A tyrosine stood out at this site on the putative serine/threonine/tyrosine-interacting protein. Set on a helix among methionines and leucines, it offered a binder both a ring to lie against and a hydroxyl for hydrogen bonding.

Target sequence: MKISVMSKIECERFSGEILKHKCIIISINDSGSNSNIKENKDILNILSLEFDDVIKEVPKCKLNTIEDCVSIKEFVDSYKDEVSEIVIHCTMGISRSSAVACVLSRYLNGDDYYLFKKGLYSPNILVYENMCRAFCLEFDKKDFKKKVKISDRIMNKRLKGYSQYGMDLSDIFS

Starting minibinder, 80 residues: GEEEEAKLEQLMFETKWLARFLKKAWANKGDPKKFKKAKKAAQQMKNFIEKRARELGSEEVLANVKDKEKEYGIELPDAQ

Modelled complex:
Amino acid sequence: MKISVMSKIECERFSGEILKHKCIIISINDSGSNSNIKENKDILNILSLEFDDVIKEVPKCKLNTIEDCVSIKEFVDSYKDEVSEIVIHCTMGISRSSAVACVLSRYLNGDDYYLFKKGLYSPNILVYENMCRAFCLEFDKKDFKKKVKISDRIMNKRLKGYSQYGMDLSDIFS
Amino acid sequence: GEEEEAKLEQLMFETKWLARFLKKAWANKGDPKKFKKAKKAAQQMKNFIEKRARELGSEEVLANVKDKEKEYGIELPDAQ
């Protein structure tokens, strides 16, 4: 199964393209917001959810819940034999959507390490843990933190190349 | 063309790094040293992205940058 992480804008643009295979979309929106995903014959269905990028109670924010993640499992199980791609988006495409994508990769493909090795993501730990619970997968907090540290190290290495533009971006994630 | 699309893809990739800087700043609002450092990194990356997005005429990249600033409520002045 191909699993793709997108920002809201990337996903909206993707939905307007001519697609080469069938997919489903998991659309994660900030509380009180939505997305404009276009109708497309190759997007078989869209699951729309609302929760913010937080890991504890914050005023005016909605936490991810186990019920959100059960909905994701039911949706994926309904379509996994009909599609070759699952697209997950949130606003930025770095925290909520990557956490969902990581656990879906474990569930469908047996591994999520390759997503951390991209150096692109900072998965939301609450979402990752709730997804593991809903999918009956083990959550090992030490293993998760090791994978995040690998992602941060790869990102810091790439950011050193920006010093040539007069920017000092190294060590932000150390 | 293909060259313009590759540049757009690179800018969209770089907006993800901007988002991680903004998230770092937001998470460290209670630590003035860490907040300032992350906000400065976010400002530098925003300026870099927006200059190149304007050169390409990409309203999509510019809108993406604005959406990220709004989400964290961290105001970054626009580049001149």

All structures here were computed, and every effect on binding was judged from a model's assessment of the interface rather than measured. Each variant was compared with its parent, the best design up to that point.

## Variant 1: Y72->H

The edit Y72->H, in binder helix 3, was predicted to be tolerated. Tyrosine had hydrogen-bonded to target D53 and rested against target M92, whereas histidine kept only the M92 contact. The hydrogen bond therefore seemed dispensable, at least with a ring in place. The parent was retained.

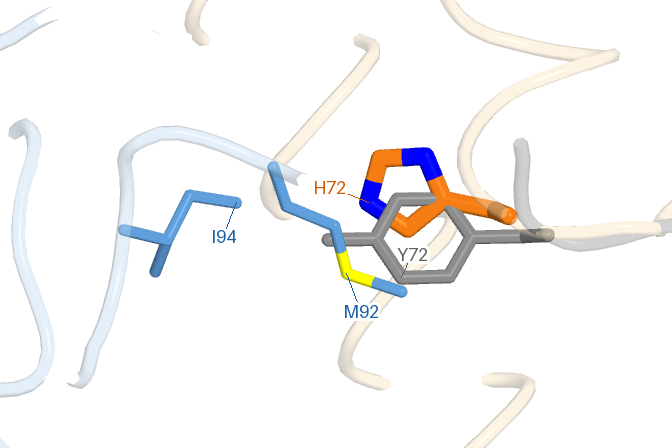
Y72->H near target M92 and I94, with the old binder laid onto the new pose, the old side chain gray, the new one orange and target residues blue. Each close-up shows one of several predicted models, with close polar atoms joined by dashes; the text follows the consensus of the predictions, so the two can differ.

## Variant 2: F48->L

With F48->L in helix 2, predicted affinity decreased sharply. Phenylalanine had lain against target Y162, Y165 and M167, neighbours well suited to an aromatic ring. The variant could not be placed reliably on the target, so leucine's contacts were unknown. The binder kept F48.

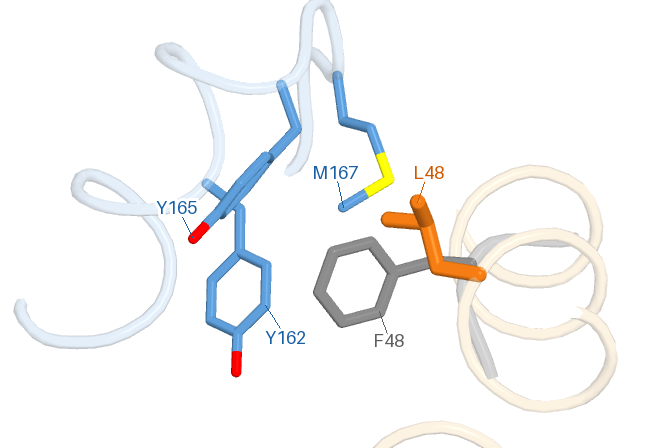
F48->L beside target Y162, Y165 and M167, with the variant laid onto the parent's pose.

## Variant 3: W17->I

The helix 1 edit W17->I produced a large increase in predicted affinity. Tryptophan had spanned target M155, R158, L159 and Y162, while isoleucine touched just M155 and Y162. Nearby, binder F13 reached target R158, and binder R20 and K23 gained hydrogen bonds to the target's L120 backbone and S122, respectively, although some other contacts lapsed. The bulky indole may have kept the helix from settling against the target. This variant became the parent.

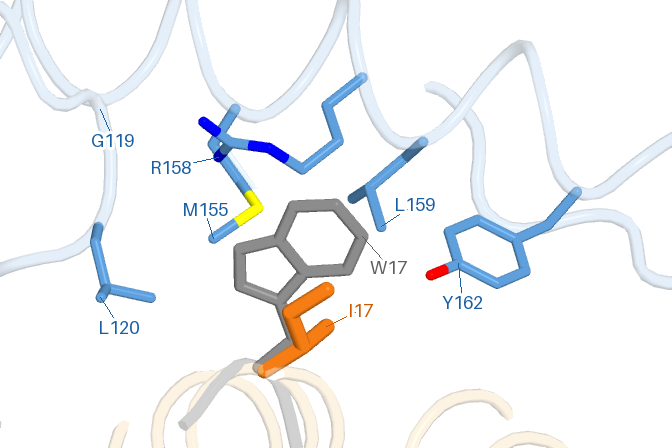
W17->I among target M155, R158, L159 and Y162.

## Variant 4: F48->L

Made in the parent carrying I17, F48->L was expected to give a weaker binder. Leucine still met target Y162 and M167 but no longer reached Y165, and binder E60 lost its salt bridge to target R13. The broader phenyl ring probably covered this patch better, which fitted the result in both parents. The edit was dropped.

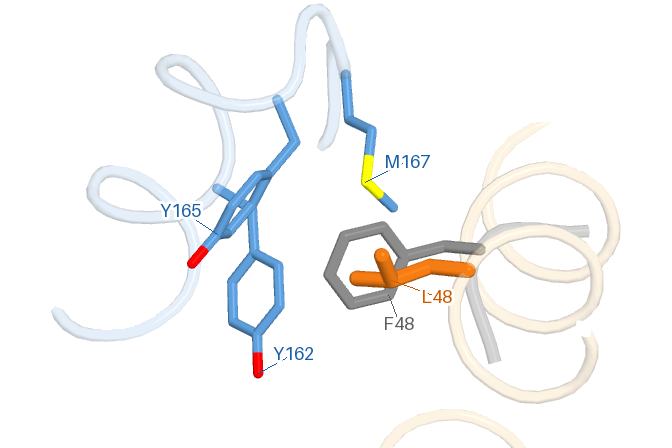
F48->L against target Y162, Y165 and M167.

## Variant 5: Q44->Y

One turn away in helix 2, Q44->Y was predicted to be damaging. Glutamine and tyrosine both lay against target M167 and L169, so the ring found no new partner, and the contacts did not explain the decline. The binder kept Q44.

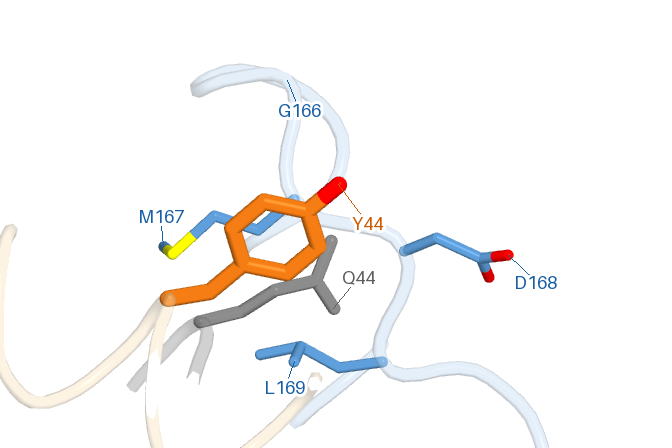
Q44->Y beside the target loop from G166 to L169.

## Variant 6: Y72->N

Predicted affinity decreased with Y72->N in helix 3. Like histidine earlier, asparagine kept contact with target M92 and lost the hydrogen bond to target D53. Binder R20 also traded hydrogen bonds to the target backbone at L120 and Y121 for one at G119. A ring at this position may have mattered more than the D53 bond, though the two replacements had different parents. Tyrosine stayed.

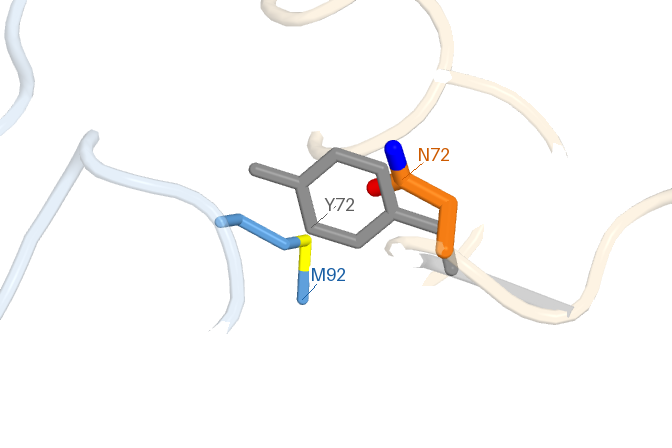
Y72->N next to target M92, with the old binder laid onto the new pose.

## Variant 7: M45->S

The variant with M45->S in helix 2 was expected to be a far weaker binder. Serine still touched target Y162, as methionine had, and even added a hydrogen bond to it. However, the binder shifted, and its I17 left target M155 and Y162 for L120 and R158. Methionine's long nonpolar chain probably helped seat the binder in a way that a short polar one could not. The parent was unchanged.

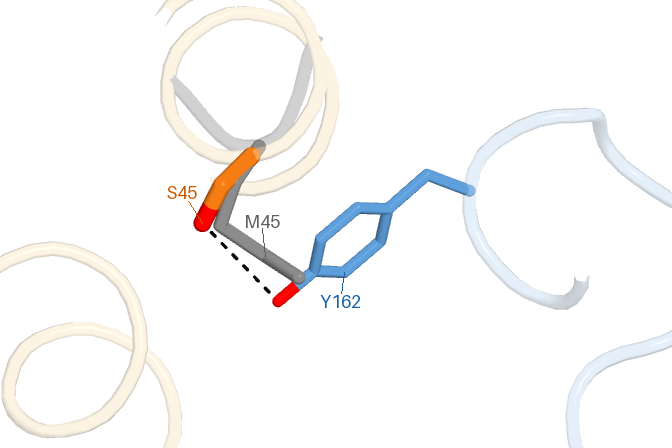
M45->S at target Y162, with the old binder laid onto the new pose.

## Variant 8: M12->F

In helix 1, M12->F was predicted to be advantageous. Methionine had touched only target E10, whereas phenylalanine also lay against target R13. Binder E5 gained a salt bridge to that arginine, and binder N64 a hydrogen bond to target S7. Aromatic faces pair well with arginine's flat, charged end, which may have contributed here. The edit was carried forward.

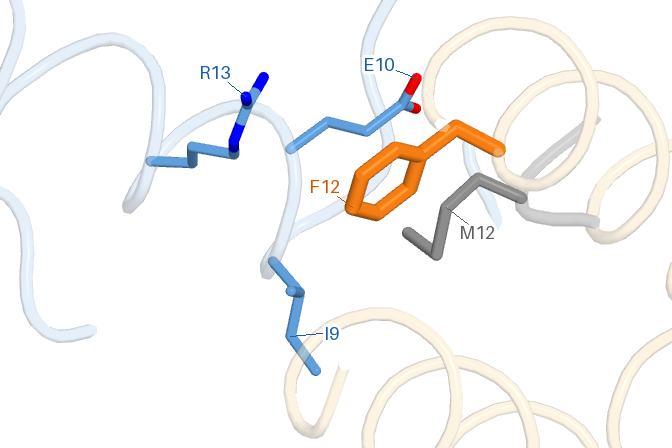
M12->F alongside target I9, E10 and R13.

## Variant 9: K68->G

The helix 3 edit K68->G increased predicted affinity. Lysine had leaned on target M92 and hydrogen-bonded to its backbone, but glycine only grazed it. Binder E71 and Y72 also lost touch with M92, while binder E60 reached target I9. These contacts did not readily explain the gain, and glycine usually destabilizes helices, so relief of crowding was only a possibility. This variant became the parent.

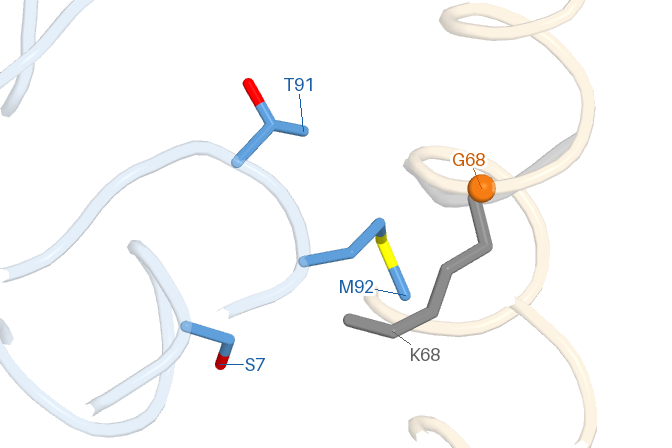
K68->G near target S7, T91 and M92.

## Variant 10: F13->I

F13->I in helix 1 left predicted affinity about the same. Phenylalanine had contacted target L120 and R158, and isoleucine held on to L120 alone. A nonpolar side chain against that leucine seemed sufficient. With no clear gain, the binder kept F13.

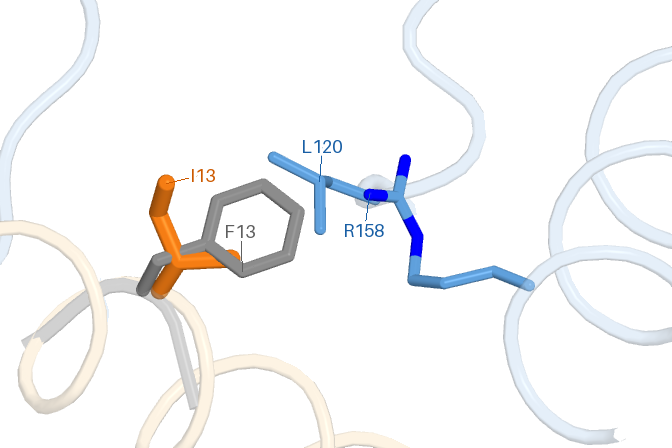
F13->I beside target L120 and R158.

## Variant 11: L8->R

Early in helix 1, L8->R was predicted to be tolerated. Leucine had scarcely reached target R13, and arginine put a second positive charge close to it. Like charges repel, but a flexible side chain at the rim could presumably turn toward water at little cost. The edit was not kept.

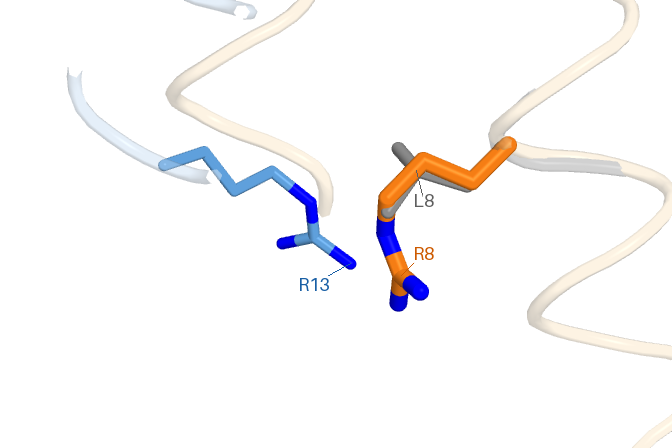
L8->R near target R13.

## Variant 12: I17->L

The variant with I17->L in helix 1 was expected to bind about as well as its parent. Leucine preserved isoleucine's contacts with target M155 and Y162 and added R158. Taken with the tryptophan result, this suggested that moderate size counted for more than the pattern of branching. Isoleucine remained.

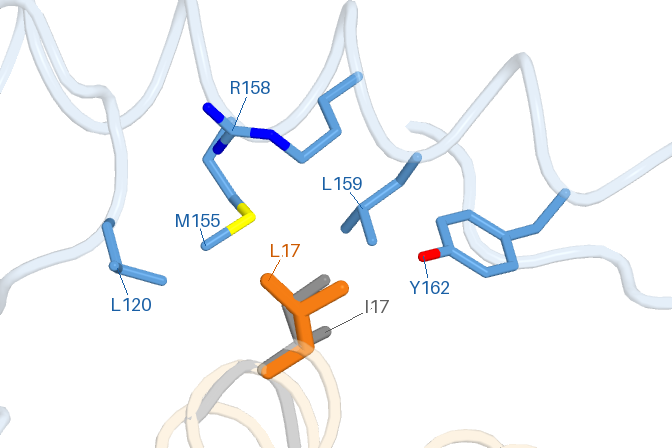
I17->L among target L120, M155, R158, L159 and Y162.

## Variant 13: E14->I

E14->I, also in helix 1, decreased predicted affinity. Glutamate had both touched target Y162 and hydrogen-bonded to it. Isoleucine stayed in contact but had no polar group to form that bond, and binder I17 also lost touch with the tyrosine. The hydrogen bond probably helped align this stretch of helix. The binder kept E14.

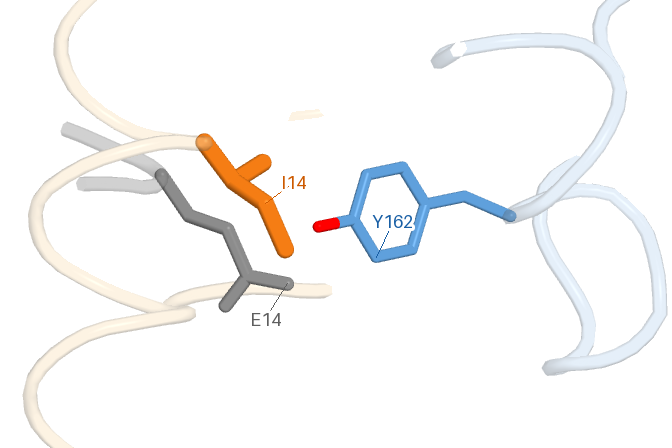
E14->I at target Y162.

## Variant 14: R20->L

Midway along helix 1, R20->L was predicted to be roughly neutral. Arginine had formed a salt bridge with target D152 and hydrogen bonds to the target backbone at L120 and Y121. Leucine gave these up, but kept contact with target I94, Y121, S122 and F173 and also lay against L120. Nonpolar packing apparently made up for the lost polar bonds. The parent was retained.

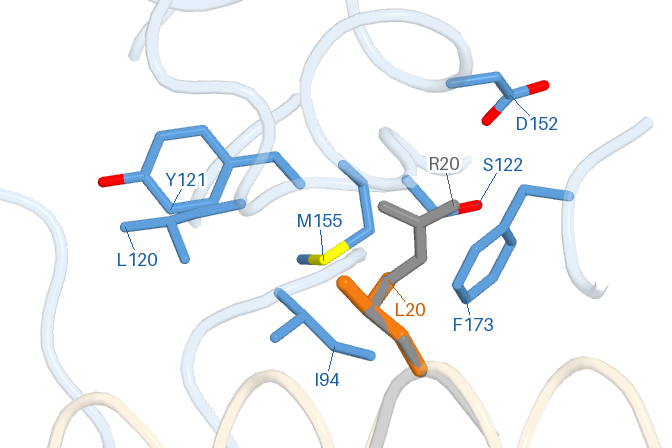
R20->L surrounded by target I94, L120, Y121, S122, D152 and F173.

## Variant 15: K23->R

Predicted affinity hardly changed with K23->R in helix 1. Both side chains hydrogen-bonded to target S95 and S122. Arginine added a salt bridge to target D53 and contact with I94, but lost lysine's bond to the S122 backbone, so gains and losses may have cancelled. Lysine stayed.

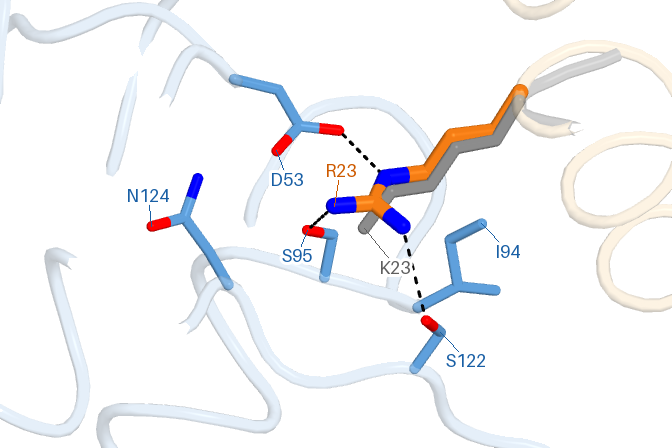
K23->R near target D53, I94, S95 and S122.

## The resulting design

The best design overall was variant 9, which carried W17->I, M12->F and K68->G. It was expected to be a far stronger binder than the start, and its interface was modelled with confidence.

Final sequence: GEEEEAKLEQLFFETKILARFLKKAWANKGDPKKFKKAKKAAQQMKNFIEKRARELGSEEVLANVKDGEKEYGIELPDAQ

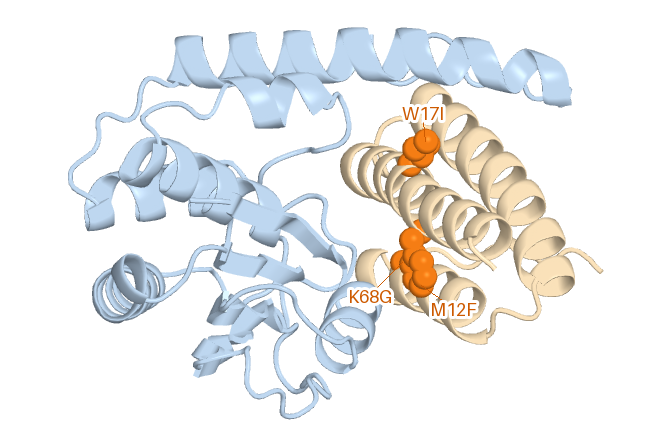
The whole final complex, with the target pale blue, the binder pale orange and the side chains that differ from the start as orange spheres.

## What the predictions favored

Around target Y162, the predictions favored a hydrogen-bond acceptor at binder position 14, a medium aliphatic side chain at 17, a long nonpolar one at 45 and an aromatic ring at 48. Binder F21, never varied, extended this face onto target L159, L169, I172 and F173. Elsewhere on the binder, they favored phenylalanine at 12 against target E10 and R13, glycine over lysine at 68, and a ring at 72. Binder positions 8, 13, 20 and 23 each accepted the one alternative tried.

The binder choices to avoid, by these predictions, were tryptophan at 17, tyrosine at 44, isoleucine at 14, asparagine at 72 and especially serine at 45 or leucine at 48, both of which shrank a side chain resting on target Y162.